The target is a putative NUDIX hydrolase, or possibly one domain of it.

Target sequence: MICRTSNKSRPAGETRVNDETTERQARPFHMRVFIRFLHFVFLLTRGATLGVRAACFDENGRIFMVRHTYLPGWYLPGGGVERGETLLAALHKEIREEGNLEAASKPELFHVYLNLEGSNRDHVALYRLDVIQTRPKKPDHEIAESGFFDLSALPEGVTPATHRRLAELAGKAAVTDHW

Starting binder, a helical minibinder of 94 residues: MSEEQRKLADEVQEAIRDARNFVRELIEEKAGEISPETLEQAKYTYIAFERLEELLREAREAGLAREPVRRFRKLLRRTGALFTHLMSLVARDQ

Backbone model:
Amino acid sequence: MICRTSNKSRPAGETRVNDETTERQARPFHMRVFIRFLHFVFLLTRGATLGVRAACFDENGRIFMVRHTYLPGWYLPGGGVERGETLLAALHKEIREEGNLEAASKPELFHVYLNLEGSNRDHVALYRLDVIQTRPKKPDHEIAESGFFDLSALPEGVTPATHRRLAELAGKAAVTDHW
Amino acid sequence: MSEEQRKLADEVQEAIRDARNFVRELIEEKAGEISPETLEQAKYTYIAFERLEELLREAREAGLAREPVRRFRKLLRRTGALFTHLMSLVARDQ
């Protein structure tokens, strides 16, 4: 039995690959750029699913907040937990980086929330602690502005999720399970 | 830094640059074809890409030391979310 001269103009194995390649080449340029960038996002970050956020209070009971260079609004400091890093290690590192803050009390784990803005598996551990700022925080690649605010005079653009957490921390609302 | 690390860093840098250029063109050449909401998201996404290029440069200058790479990965993750949201808004505006 023989067969197939069908592939004289090209290798037989490439017929199936060519079909896939042709379909991919039909995608718009902007989609190819987007997909390639996301490939590296997933390759290099592994889709981190656990993070920390910190309610950091100064000696006057004001809360520390940050405004990012790439987002509108004001947020509690925080970030993702890296492989091999404890939640407390991540907490201390993030508040140090985002605000030059050092713990002045033992951090208290308040609650862990599911954050639906990412994947359905993104969890956020909220900590409460007193802090001191060891030096003024200068703007950097991520933080455009930061500071301590009276709870009665929060800046405009604090997110609804942050307002909910503040109400829960103050005992003015029942603690929920979603960020 | 190994040759494999250098090659990967070059590929990542090229992907970031191409994405930033697409977002810049969206802002500069397509502003009249997209909603004000999409344009605002594009401007923030562009800033994120500029900062991301700066952090990659710093990480490479530091020989891919752990802390500069960690900062780069943190912004990379956030920039991915920003760009994904932008692309959904662009599709909606079509």
């Amino acid at each position: 039995m023989i067969c197939r001269t069908s592939n004289k103009s090209r290798p037989a194995g490439e017929t199936r690959v060519n079909d896939e390649t042709t379909e991919r080449q039909a995608r718009p340029f902007h989609m190819r750029v987007f997909i390639r960038f996301l490939h590296f996002v997933f390759l290099l970050t592994r889709g981190a699913t656990l993070g920390v956020r910190a309610a950091c209070f100064d000696e006057n009971g004001r809360i520390f907040m940050v405004r990012h260079t790439y987002l509108p609004g004001w947020y509690l400091p925080g970030g993702g937990v890296e492989r091999g890093e404890t939640l407390l290690a991540a907490l201390h590192k993030e508040i140090r980086e985002e605000g030059n803050l050092e713990a002045a009390s033992k951090p208290e784990l308040f609650h862990v929330y599911l954050n639906l803005e990412g994947s359905n598996r993104d969890h956020v551990a909220l900590y409460r602690l007193d802090v001191i700022q060891t030096r003024p925080k200068k703007p950097d690649h991520e933080i455009a502005e930061s500071g301590f605010f009276d709870l009665s005079a929060l800046p405009e653009g604090v997110t609804p999720a942050t307002h909910r957490r503040l109400a829960e921390l103050a005992g003015k609302a029942a603690v929920t399970d979603h960020w | 830094m190994s040759e494999e690390q250098r090659k990967l860093a070059d590929e990542v840098q090229e992907a970031i640059r191409d994405a930033r250029n697409f977002v810049r063109e969206l802002i500069e050449e397509k502003a009249g074809e997209i909603s004000p909401e999409t344009l605002e998201q594009a401007k923030y996404t562009y800033i994120a890409f500029e900062r991301l290029e700066e952090l990659l440069r710093e990480a490479r200058e530091a020989g891919l030391a752990r802390e500069p790479v960690r900062r780069f990965r943190k912004l990379l993750r956030r920039t991915g979310a920003l760009f994904t949201h932008l692309m959904s808004l662009v599709a909606r505006d079509q």

The site on the target includes a largely hydrophobic helix (F34, F37, F40, L44), a loop bearing Y70, L71 and P72, and an acidic region (E82, E94, E97, E98, E142). All structures and effects described here are model predictions, untested by experiment. Each mutant carries replacements in the binder and is compared with the reference, the best design up to that point.

In silico, L75->M/T79->V should not alter affinity for the target. Both positions lie in the binder's third helix. Methionine keeps leucine's contact with target Y70, and valine, similar in shape to threonine, still rests against target F37. The starting design remains the reference.

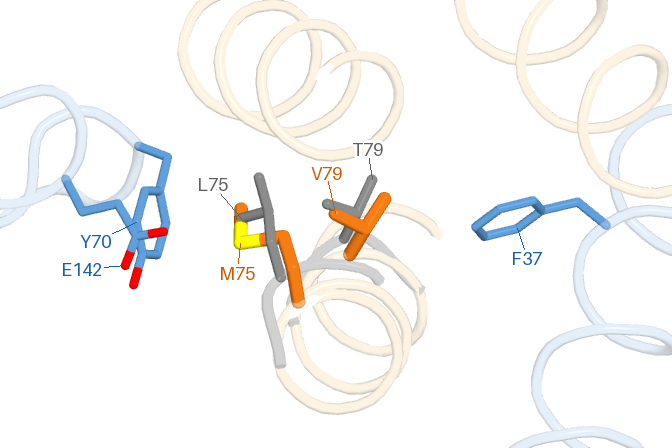
L75->M/T79->V near target F37, Y70 and E142, with old side chains gray, new ones orange and target residues blue. Throughout, dashed lines are the polar contacts of just the one model drawn; some don't hold up in repeat predictions, and the text doesn't count them.

If L52->F/R73->K is made, binding is likely to be far poorer. In the reference, L52 on the second helix touches target F37, and R73 on the third forms a salt bridge with target E82. The mutant cannot be placed on the target with confidence, so contacts cannot show which replacement is responsible. Neither is kept.

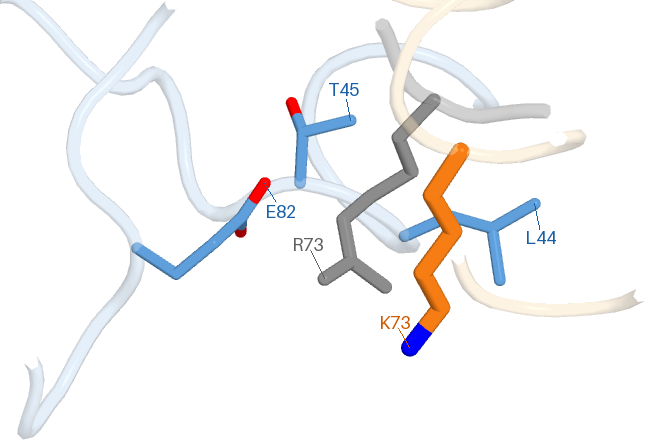
R73->K with target L44, T45 and E82.

Given E14->D/F83->Y, the model expects unaltered binding. On the first helix, the shorter aspartate loses glutamate's salt bridge to target R36, which suggests that this bridge is dispensable. Tyrosine at 83 preserves the aromatic contact with target F34 and F37. The reference stands.

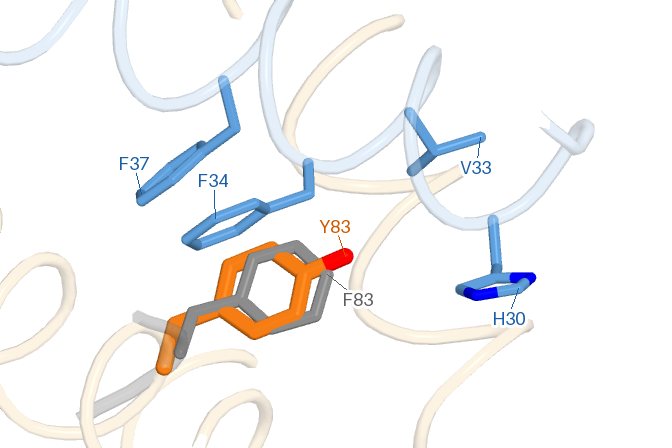
F83->Y with target H30, V33, F34 and F37.

When L55->M/E67->I is introduced, predicted binding is essentially unchanged, and so is the reference. Position 55 leaves target H141 and only grazes target E142. Isoleucine at 67 gives up a salt bridge with target K93 but also removes a negative charge near target E97, and these effects may cancel.

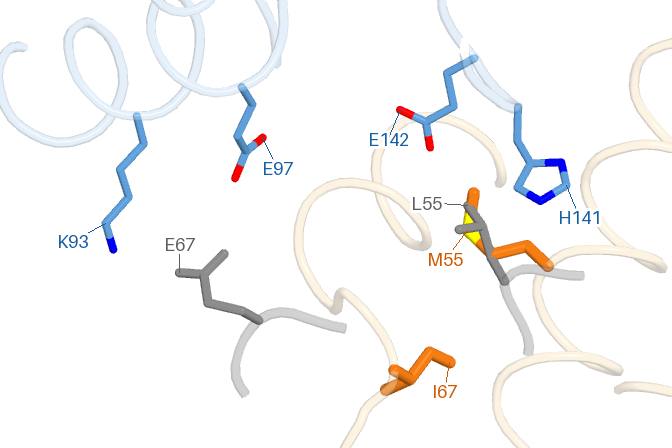
L55->M/E67->I with target K93, E97, H141 and E142.

Once I16->V/F49->H/K74->A is introduced, the modelled interaction weakens, and the mutant is set aside. V16 and H49 still reach target F37, but alanine cannot make K74's salt bridges with target E94, E98 and E142. Losing a positive charge among these acids is a plausible cause, though the other replacements may contribute.

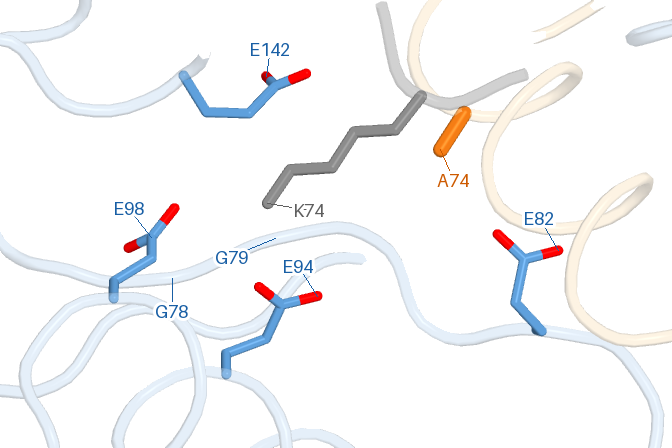
K74->A with target E82, E94, E98 and E142.

Note that E11->L/R71->H is expected to leave the complex as stable as before. Position 11 only brushes target F40 with either side chain. Histidine, mostly uncharged, loses R71's salt bridge to target E97, perhaps cheaply because binder R70 also pairs with that acid. Neither replacement is retained.

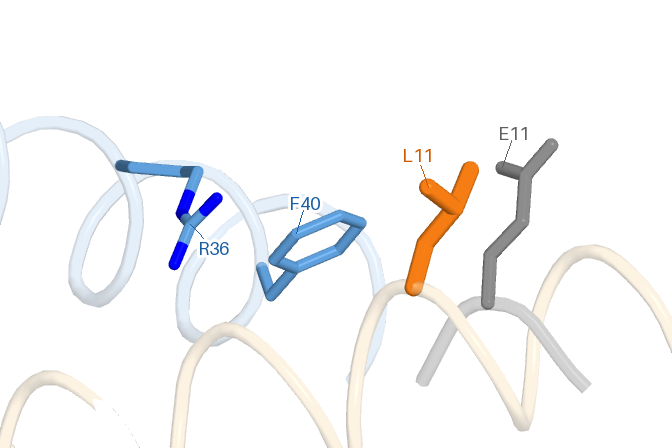
E11->L with target R36 and F40.

In silico, F49->M/K74->R should leave affinity about the same. Methionine loses the ring's contact with target F37, while binder A19 gains one. Arginine keeps the charge at 74, bridging target E94 and E142 and exchanging E98 for E97. Either long basic side chain seems acceptable here, and the reference stays.

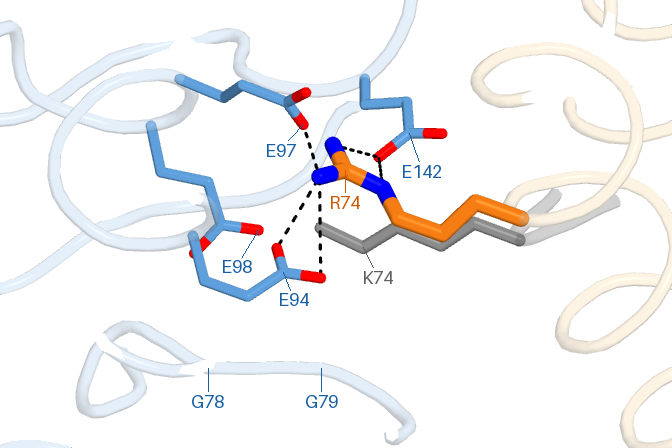
K74->R with target E94, E97, E98 and E142.

If A15->P/L76->I/A81->P is made, binding is likely to be better. P15 lies against target R36 and F40 as alanine did. I76 keeps target F37 and V41 but releases L44 and T45, and binder L8 now reaches target L44. P81 makes a glancing new contact with target E117. Proline tends to bend helices and may adjust the fit, but the contacts do not clearly explain the gain. This mutant becomes the reference.

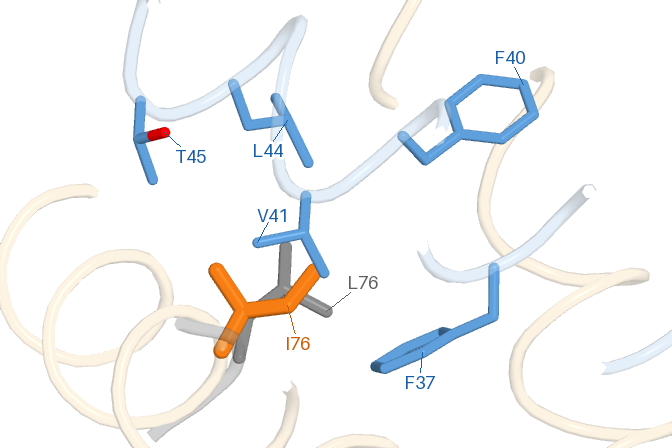
L76->I with target F37, F40, V41, L44 and T45.

Given Y44->F/L75->M, the model expects improved binding. F44, on the second helix, sits against target Y70, L71 and P72 as tyrosine did, and M75 stays on target Y70. Binder R77 gains a salt bridge to target E82. Since L75->M appeared in an earlier neutral mutant, shedding a hydroxyl beside a nonpolar loop may be what helps, but this is not isolated. Both replacements enter the reference.

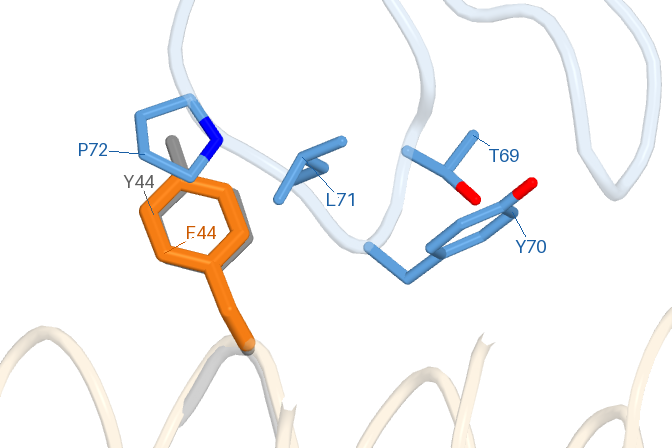
Y44->F with target T69, Y70, L71 and P72.

When E50->L/L82->Q is introduced, computed binding hardly changes. Position 50 has no lasting contact with the target in either form. Where L82 only skimmed the target loop, glutamine hydrogen-bonds to the backbone of Y70 and leans on L71. Binder E67 meanwhile loses its bridge to target K93. The pair is not carried forward.

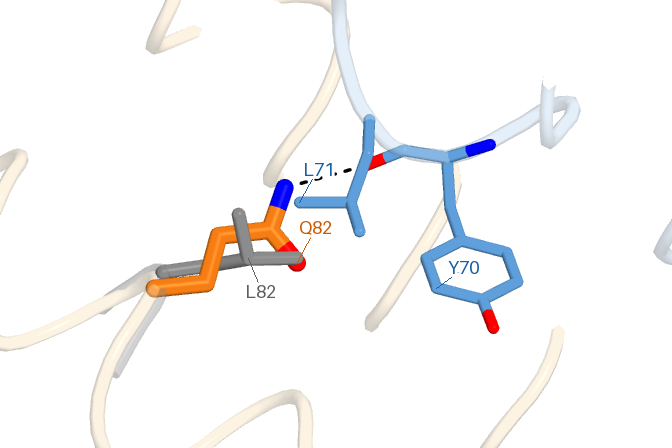
L82->Q with target Y70 and L71.

Once L55->M/R73->W/F83->Y is introduced, the predicted interaction weakens sharply and the binder shifts position. M55 reaches target H141, but W73 cannot form arginine's salt bridge with target E82, and Y83 keeps target F34 while losing F37. The binder's first helix also loses contacts with target F37 and F40. The other replacements were tolerated in earlier mutants, so R73->W is the main suspect. The reference is unchanged.

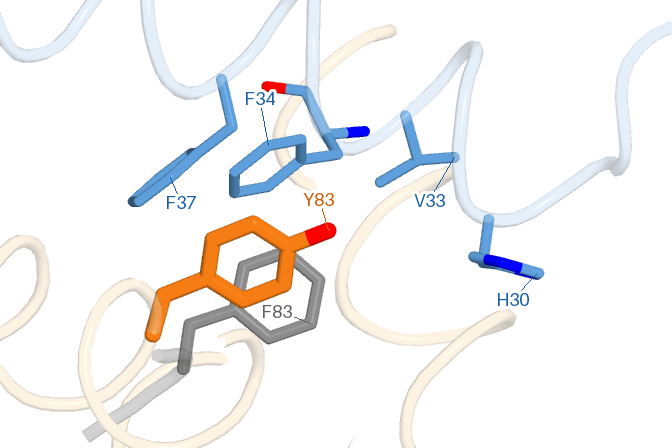
F83->Y with target H30, V33, F34 and F37.

Note that L52->F/L55->T is expected to weaken the complex greatly, so it is dropped. F52 loses leucine's contact with target F37, and T55 loses a slight touch on target E142. The binder moves, separating its L8 from target F40 and its F44 from target Y70. A larger ring next to a small, polar, branched residue may disturb how the second helix sits.

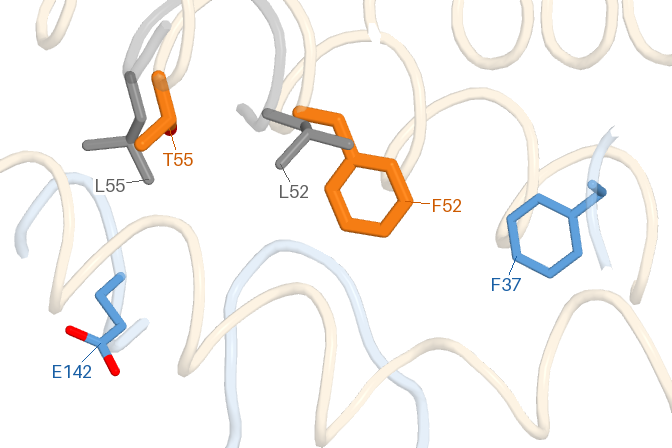
L52->F/L55->T with target F37 and E142.

In silico, F72->A/R77->Q should lower affinity. Alanine is too small to reach target L44 as F72 did. Neutral glutamine touches target A48 in place of T45 and loses the salt bridge with target E82. Either the lost hydrophobic contact or the lost charge could account for the result, and neither replacement is kept.

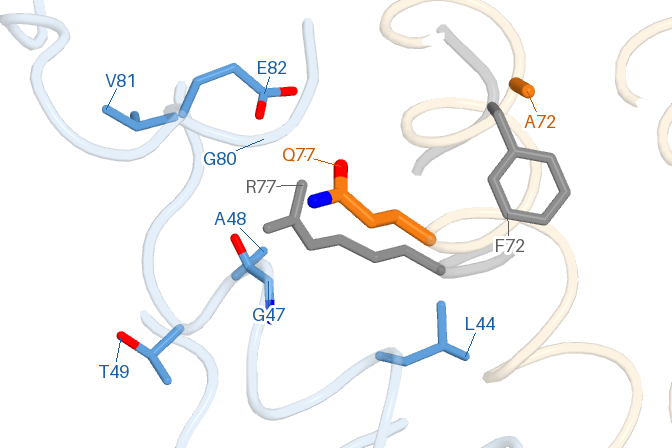
F72->A/R77->Q with target L44, A48 and E82.

If L52->F/L82->Q is made, binding is likely to be better. F52 has only faint contact with target F37, while Q82 again bonds to the backbone of target Y70 and rests on L71. Binder F22 gains target F34, and binder R71 gains a salt bridge to target E142. F52 previously appeared in much poorer mutants and Q82 in a neutral one, so their effects seem to depend on the accompanying residues. This is the new reference.

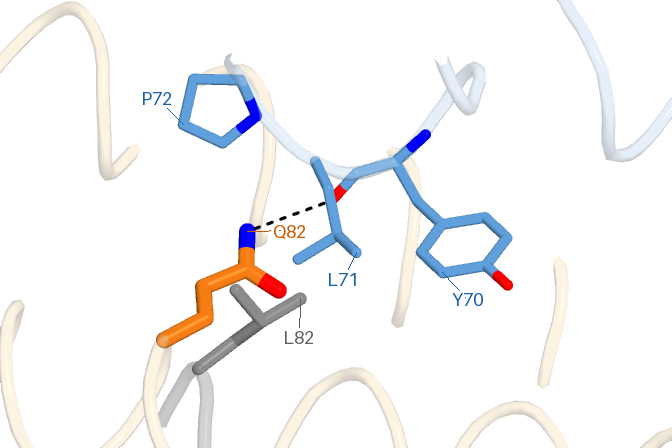
L82->Q with target Y70, L71 and P72.

Given P15->A/F44->Y, which restores the starting residues, the model expects diminished binding. A15 loses proline's contact with target F40 and only grazes R36. Y44 touches the same loop residues as F44, while binder R71 loses its bridge to target E142. The result suggests that at least one of P15 and F44 helps, and both stay in the reference.

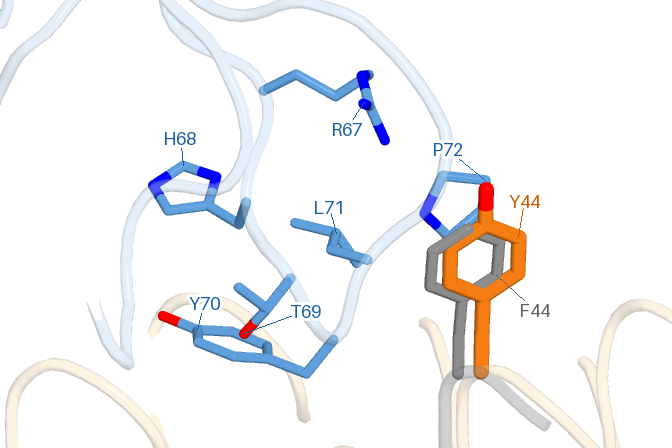
F44->Y with target T69, Y70, L71 and P72.

When D18->Q/R70->K/R77->A is introduced, predicted binding is much weakened. Q18 loses the salt bridge to target R36, and A77 loses both target G80 and a bridge to D122. K70 remains positive but no longer pairs with target E94 and E97, while still lying near the like charge of target K93. The combined loss of ion pairs probably explains the drop, and the mutant is discarded.

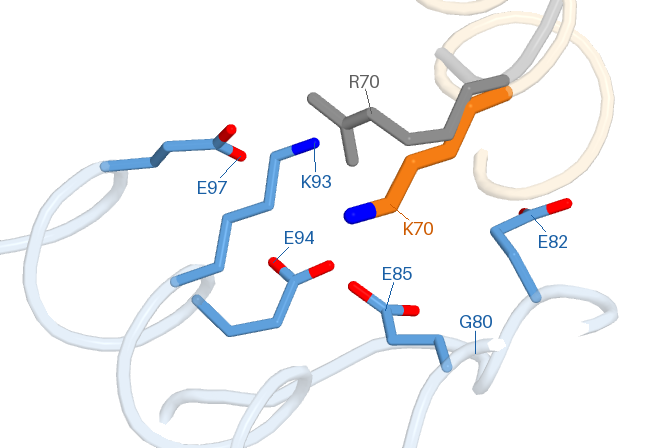
R70->K with target E82, K93, E94 and E97.

The best design overall carries A15->P/Y44->F/L52->F/L75->M/L76->I/A81->P/L82->Q. It is predicted to bind far better than the start, with a confidently modelled interface.

Final binder: MSEEQRKLADEVQEPIRDARNFVRELIEEKAGEISPETLEQAKFTYIAFERFEELLREAREAGLAREPVRRFRKMIRRTGPQFTHLMSLVARDQ

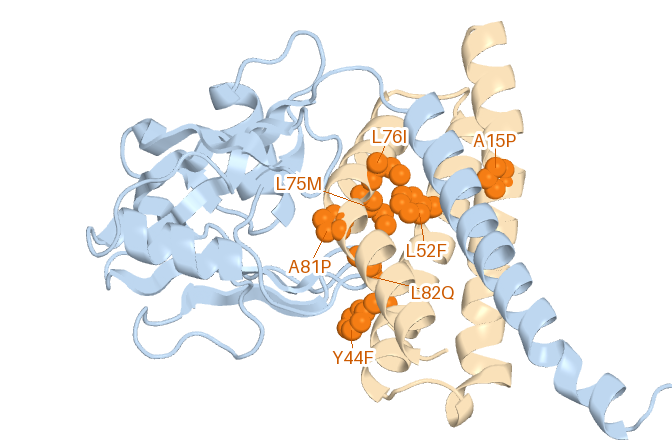
The final complex, with the target pale blue, the binder pale orange and side chains that differ from the start as orange spheres.

For this target, the predictions favor a basic third helix facing the acidic region: arginine at binder positions 70, 73 and 77, and lysine or arginine at 74. Every mutant that changed 70, 73 or 77 fared worse, even with lysine, although other replacements always came along.

They also favor nonpolar side chains against the target's hydrophobic helix, from binder L8, V12, P15, F22, I76, F83 and M87. The target's Y70 loop is best served by phenylalanine at 44 and methionine or leucine at 75, with glutamine at 82 offering a backbone hydrogen bond. Binder positions 11, 14, 50 and 67 appear more forgiving.

The predictions argue against stripping charge from the basic cluster, shrinking binder F72 together with neutralizing R77, or adding phenylalanine at 52 without regard to the other replacements.